User: The target is a GCN5-related N-acetyltransferase from Thermanaerovibrio: MIIADIRPCQAGHVPELERIDSLCGSPAWGRGPFLHHVASDAGGMVLGAFLKGELRGFLAWEMRGEEAWILRLGVHPEFRRLGLASQLICALEVLALSQGCARLCLHVRSWNHPARALYLSMGFRSMGVQEGYYSDGEAGELMTASLPLEVLEDL
The starting design is a 64-residue minibinder: MSRRRRRERRRLRREARRIVEEIAREYGDDPEKLLRARVGLRMIERSDDLEEIRAVFRVILELR

Computed backbone of the complex, before any changes:
Amino acid sequence: MIIADIRPCQAGHVPELERIDSLCGSPAWGRGPFLHHVASDAGGMVLGAFLKGELRGFLAWEMRGEEAWILRLGVHPEFRRLGLASQLICALEVLALSQGCARLCLHVRSWNHPARALYLSMGFRSMGVQEGYYSDGEAGELMTASLPLEVLEDL
Amino acid sequence: MSRRRRRERRRLRREARRIVEEIAREYGDDPEKLLRARVGLRMIERSDDLEEIRAVFRVILELR
């Protein structure tokens, strides 16, 4: 594991957010949503993982009542399997708990086995598959985790 | 020794909690520093790897 600097992204990071997102295999989110979420100051709605000052991963989220929804999570392919995604999720846990959220929520494409495995390892569980969830017509699997996230037993 | 490593992990977790609470009191209006400290603590709490815990602990110390 490599330890990243996790902090909110700003508008100046949007070009690199789009670049990382375009490398992640899902249809691109686009500039507009990134601009919208970096402009929201309520709790750092786009978290960045920085290595030596360079953005290498991100997590976009929003609060919906007592739920914190992960809308997008991307890690630059050359920096995967270094623990960046789990660090971003832990940072969201910290922020979401501080704002009174009871759970984390997301949808994941059913074919995205690496992301699904990560979420399962962090205590997310499947709540079912929603046909036609994504704008391209693909199914999305709803996954949730209670906060605080569960830790390994015998720790 | 597995028992020794488990004891050391628990010790480092306790010390990390104490230090992060101190950071929160002293730097309460520096939200980025506080976020880094709290994320570090969560990483320590979720890890069973002593070397990983030690590495994160050093990062928390440097935030003071």
């Amino acid at each position: 594991m490599i330890i990243a600097d996790i902090r909110p992204c700003q508008a100046g990071h949007v070009p690199e957010l789009e670049r990382i997102d375009s490398l992640c295999g899902s249809p691109a989110w686009g500039r507009g949503p990134f601009l919208h979420h970096v402009a929201s100051d309520a709790g750092g709605m786009v978290l960045g993982a920085f290595l030596k000052g360079e953005l290498r991963g991100f997590l976009a989220w929003e609060m919906r009542g007592e739920e914190a929804w992960i809308l997008r999570l991307g890690v630059h392919p050359e920096f995967r399997r270094l623990g960046l995604a789990s660090q971003l999720i832990c940072a969201l846990e910290v922020l979401a708990l501080s704002q009174g959220c009871a759970r984390l929520c997301l949808h994941v494409r059913s074919w995205n086995h690496p992301a699904r495995a990560l979420y399962l390892s962090m205590g997310f569980r499947s709540m079912g598959v929603q046909e036609g969830y994504y704008s391209d017509g693909e199914a999305g699997e709803l996954m949730t985790a209670s906060l605080p996230l569960e830790v390994l037993e015998d720790l | 020794m597995s028992r020794r490593r488990r004891r050391e992990r628990r010790r480092l977790r306790r010390e990390a909690r104490r230090i992060v609470e101190e950071i929160a009191r002293e730097y309460g209006d520096d939200p980025e520093k506080l976020l880094r400290a709290r994320v570090g603590l969560r990483m320590i709490e979720r890890s069973d790897d002593l070397e990983e815990i030690r590495a994160v602990f050093r990062v928390i110390l440097e935030l003071r």
Where do they meet?

Reply: The binder's second helix lies across target helix residues Q87, C90, A91, E93, V94 and L95, reaching strand residues D5 and R7 and the tail around L149 to V151. Its third helix covers target M1 and I3. All structures and binding changes here are computed predictions, not measurements.

User: M43F with D48V: keep or toss, binding-wise?

Reply: Toss; predicted binding is far worse. Binder F43 meets target M1 and Q87 just as methionine does, while position 48 trades a faint contact with target L152 for one with E153. Binder R36 also stops resting against target D5. A rigid ring may fit poorly at 43, but neither substitution is isolated.

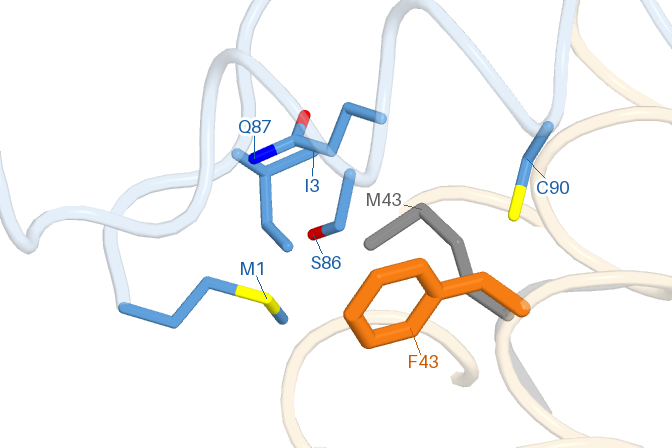
M43F near target M1, Q87 and C90, with the old side chain gray, the new one orange and target residues blue. Each close-up shows one of several predicted models, with close polar atoms joined by dashes; some don't hold up in repeat predictions, and the text doesn't count them.

User: How do E32D and V39T change affinity?

Reply: They probably raise it, and this variant becomes the working design. Shortening binder residue 32 exchanges contact with target R7 for a light touch on P8. Binder T39, similar in size to valine, keeps target A91 and adds C90, which binder M43 now reaches too. Closer seating around C90 may explain the gain, though either substitution could be responsible.

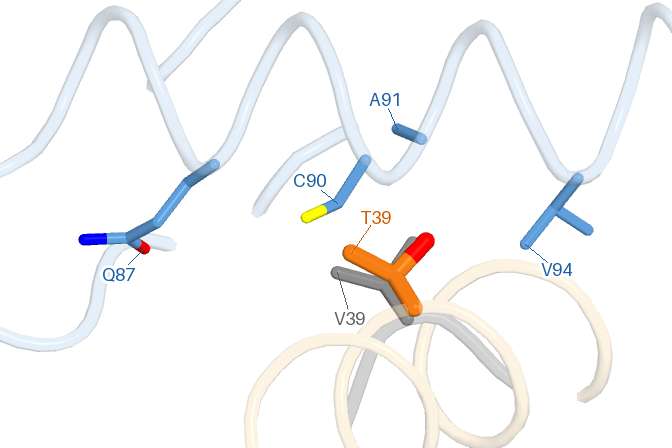
V39T beside target Q87, C90, A91 and V94.

User: After E45L, does binding go down?

Reply: No, it is predicted to go up, so L45 joins the working design. The glutamate only grazes target V151, whereas leucine nestles against it and forms a backbone-to-backbone hydrogen bond with target L152. A nonpolar neighbor plausibly settles the target's tail, outweighing some lost packing between binder R36 and target D5.

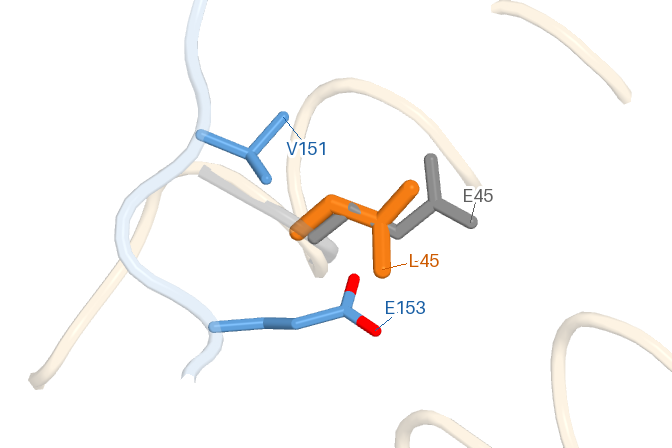
E45L with target V151 and E153.

User: Is binding impaired by D32S with R42F?

Reply: Yes, severely in the prediction, which yields no reliable arrangement of the pair. Binder D32 only brushes target P8, but R42 lies against target C90 and E93, salt-bridges E93 and hydrogen-bonds to the L149 backbone. Phenylalanine can supply neither polar interaction, making it the likelier cause.

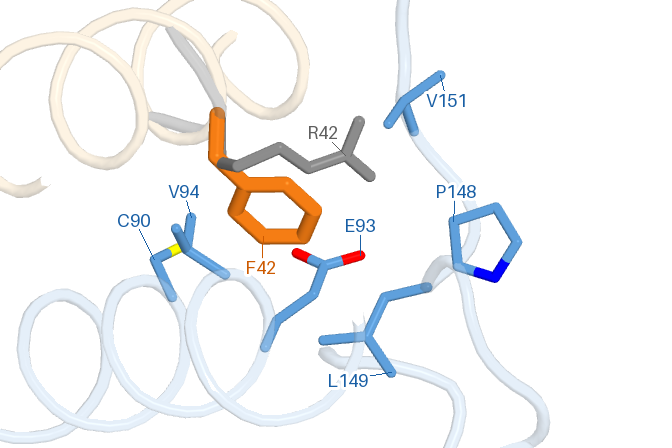
R42F laid onto the working design's pose, near target C90, E93 and L149.

User: Is R46M harmful or helpful?

Reply: Neither, apparently: predicted binding is about level, and R46 stays. In the working design, this arginine hydrogen-bonds to the backbones of target S121 and E150 and leans on M122. Methionine gives those up and rests against target L149, so nonpolar contact may compensate.

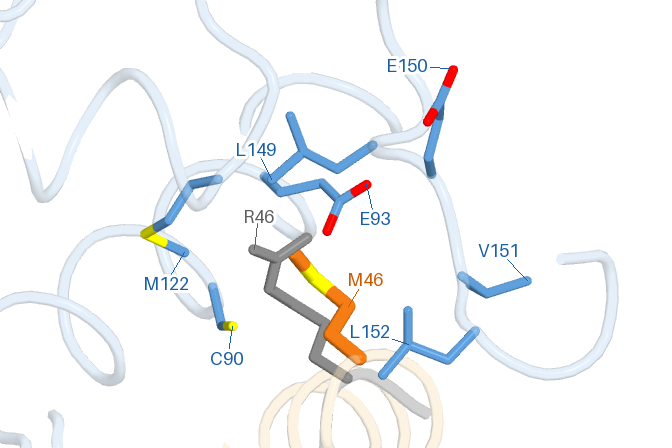
R46M among target M122, L149 and E150.

User: Do G28P and R36M sacrifice binding strength?

Reply: No, predicted strength improves, and both enter the working design. Binder R36 salt-bridges target D5 but sits near the like charge of target R7. Methionine removes both attraction and repulsion, lying along target D5 and I6. Binder loop position 28 has no lasting target contact either way, but proline could stiffen the loop, so the credit cannot be divided.

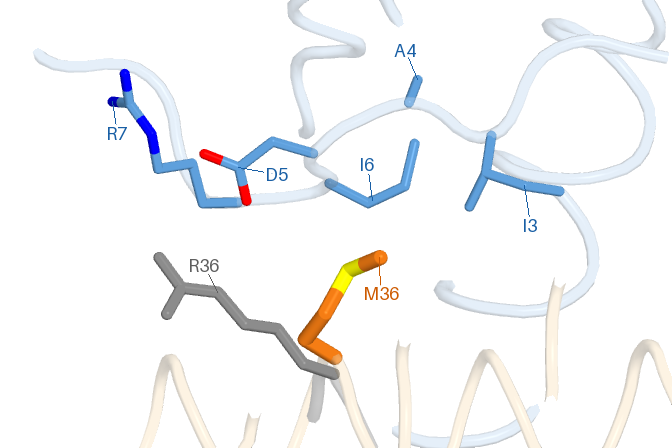
R36M alongside target D5, I6 and R7.

User: R13W plus A55F: keep or toss?

Reply: Toss; modelled binding worsens. Binder R13 skims target L152, E153 and D154, while tryptophan settles against E153 alone. Binder F55 turns a slight touch on target I3 into contact with M1 and I3, but binder R10 loses target D154. The extra packing does not pay, perhaps because the rings crowd the edges or the acidic tail prefers arginine.

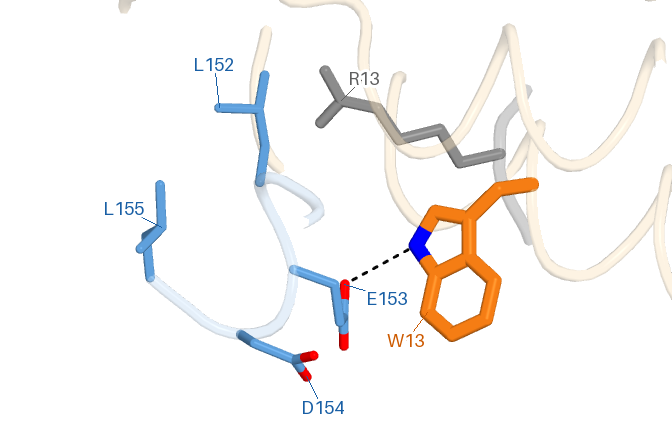
R13W next to target L152, E153 and D154.

User: What does R17E do to affinity?

Reply: It probably leaves it unchanged, and R17 stays. Neither residue at this first-helix position holds a target contact, which may be why charge reversal is tolerated. Elsewhere, binder R9 gains a hydrogen bond to the target E153 backbone and binder R46 meets target V151, without evident benefit.

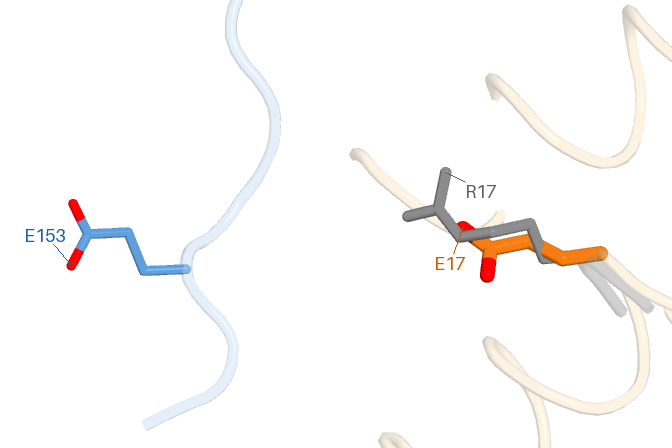
R17E with target E153.

User: Does binding drop after L35I?

Reply: Yes, predicted binding drops sharply. Binder L35 fits against a hydrophobic patch of target A91, V94 and L95. Isoleucine keeps L95 and picks up P8, but loses A91 and V94. The two residues are isomers, so shape seems decisive: branching nearer the backbone probably spoils the fit.

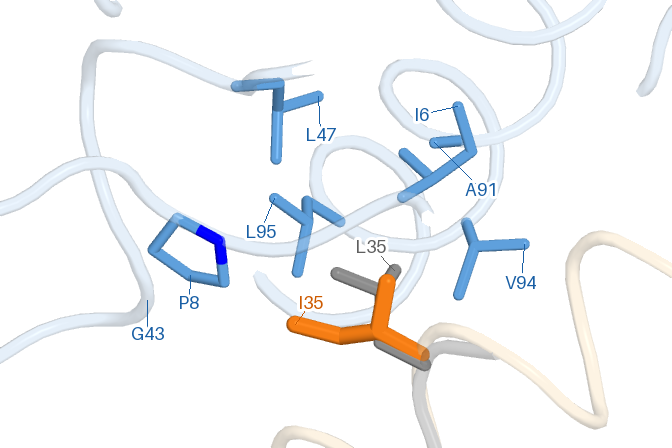
L35I among target P8, A91, V94 and L95.

User: Do L35V and R46Y impair binding?

Reply: Yes, greatly by the prediction, with no dependable placement of the binder. Valine is shorter than binder L35 and branches like isoleucine, so it may underfill the patch of target A91, V94 and L95. Tyrosine at binder 46 could also be awkward where arginine meets target S121, M122 and E150; their shares are unknown.

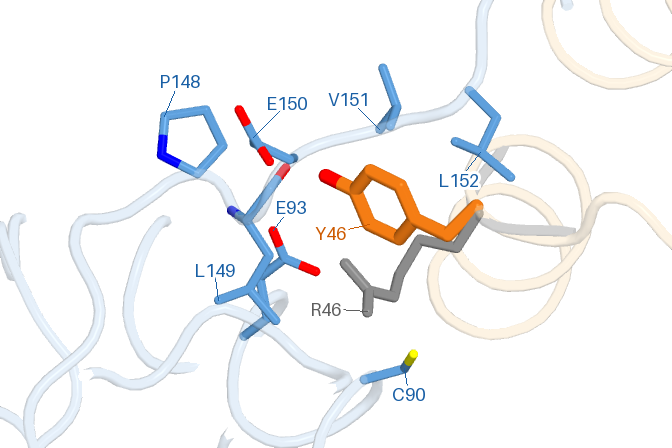
R46Y overlaid on the working design's pose, near target L149, E150 and V151.

User: Is R9E with L35F harmful or helpful?

Reply: Very harmful, the prediction suggests. Binder position 9 has no stable contact before or after, and F35 retains leucine's partners, target A91, V94 and L95. However, binder M36 leaves target D5 and I6, and binder D48 leaves target L152. The larger ring may prop the helix away, although the charge reversal could contribute.

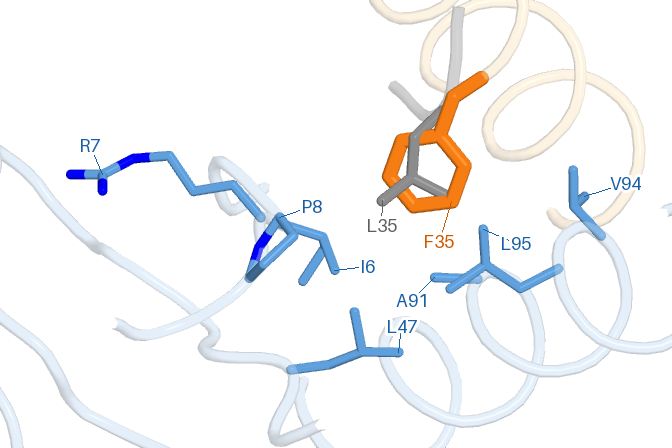
L35F near target I6, A91, V94 and L95.

User: Do R10I and E52D cost binding strength?

Reply: No, predicted strength is preserved, and the working design stands. Isoleucine forfeits binder R10's contact with target D154, while the shorter D52 still reaches target M1. The D154 contact looks dispensable, unless the substitutions offset each other.

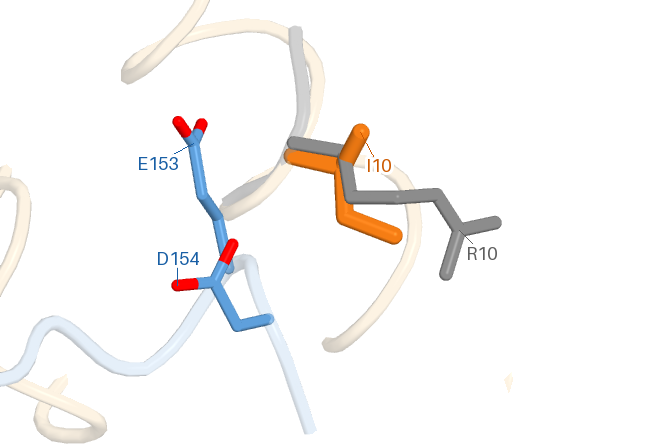
R10I with target E153 and D154.

User: Keep or toss M43E?

Reply: Toss; expected binding is much weaker, and the predicted complex is unreliable. Binder M43 tucks against target M1, Q87 and C90. Glutamate would put a charge among uncharged side chains, probably shedding water without compensation. Together with the M43F variant, this suggests a need for something both nonpolar and flexible.

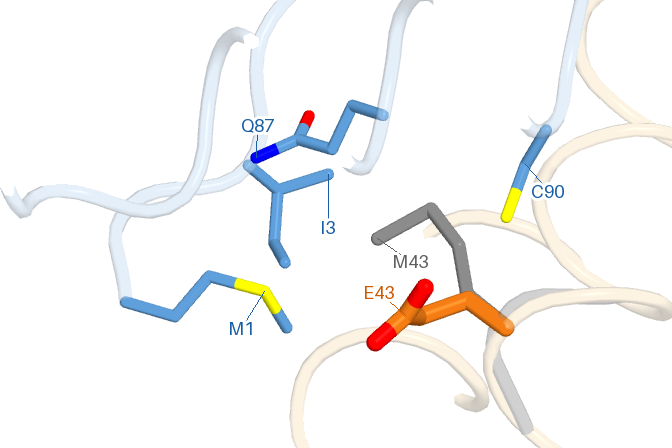
M43E placed on the working design's pose, near target M1, Q87 and C90.

User: How do R42E and E52V affect affinity?

Reply: They probably lower it greatly, leaving the binder's position uncertain. Glutamate at binder 42 would face target E93 with a like charge and lose arginine's hydrogen bond to the target L149 backbone. Valine might also disturb binder 52's contact with target M1. Both variants replacing R42 fare badly, implicating it, though each carries another substitution.

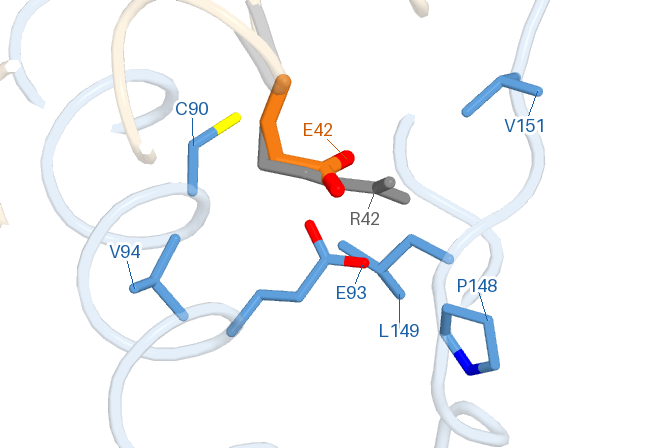
R42E set onto the working design's pose, near target C90, E93 and L149.

User: Does binding fall with R38H?

Reply: No, it is predicted to stay level, and R38 remains. Histidine lies against target V94 as arginine does, and binder R46 adds contact with target V151. Position 38 seems to need surface to cover the valine more than a full positive charge.

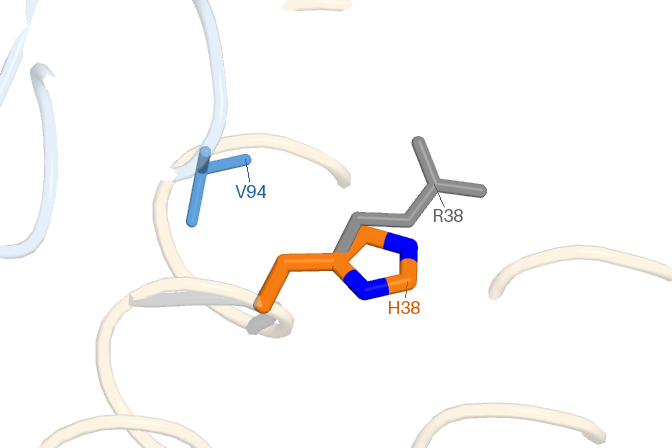
R38H beside target V94.

User: Is binding impaired by L45M?

Reply: No, modelled binding is preserved, and L45 is retained. Methionine keeps the contact with target V151 and the backbone hydrogen bond with target L152, and also reaches target E153. Either nonpolar side chain appears to serve here.

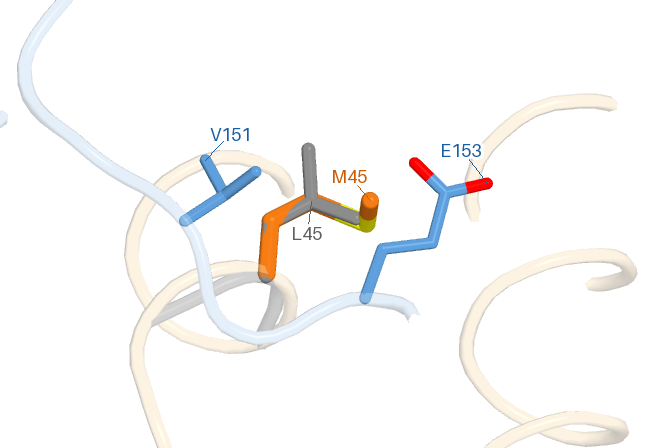
L45M with target V151 and E153.

User: Which design comes out best overall?

Reply: The one carrying G28P, E32D, R36M, V39T and E45L, with a confidently modelled interface and far better predicted binding than the start: MSRRRRRERRRLRREARRIVEEIAREYPDDPDKLLMARTGLRMILRSDDLEEIRAVFRVILELR

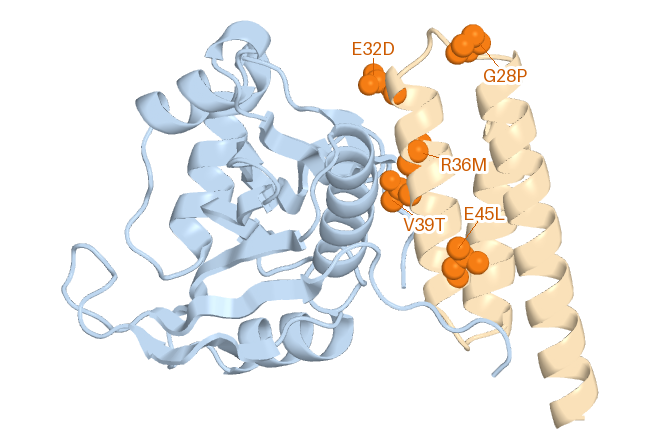
The final complex, with the target pale blue, the binder pale orange and side chains differing from the start as orange spheres.

User: What does this target want from a binder?

Reply: The predictions favor an interface carried by the second helix: leucine at binder 35 for target A91, V94 and L95; arginine at 42 for target E93 and the L149 backbone; methionine at 43 for target M1, Q87 and C90; and leucine or methionine at 45 for target V151. Threonine at 39, by target C90, and methionine at 36, along target D5 and I6, are favored too, though each arrives with another substitution. Binder E52, V56 and V59 cover target M1 and I3, with the valines untested. Positions 10, 17, 38 and 46 tolerate some change.

The predictions argue against isoleucine at binder 35 and glutamate at 43. Less certainly, from paired substitutions, they discourage valine at 35, replacing R42, and large rings at 35, 43, 13 or 55.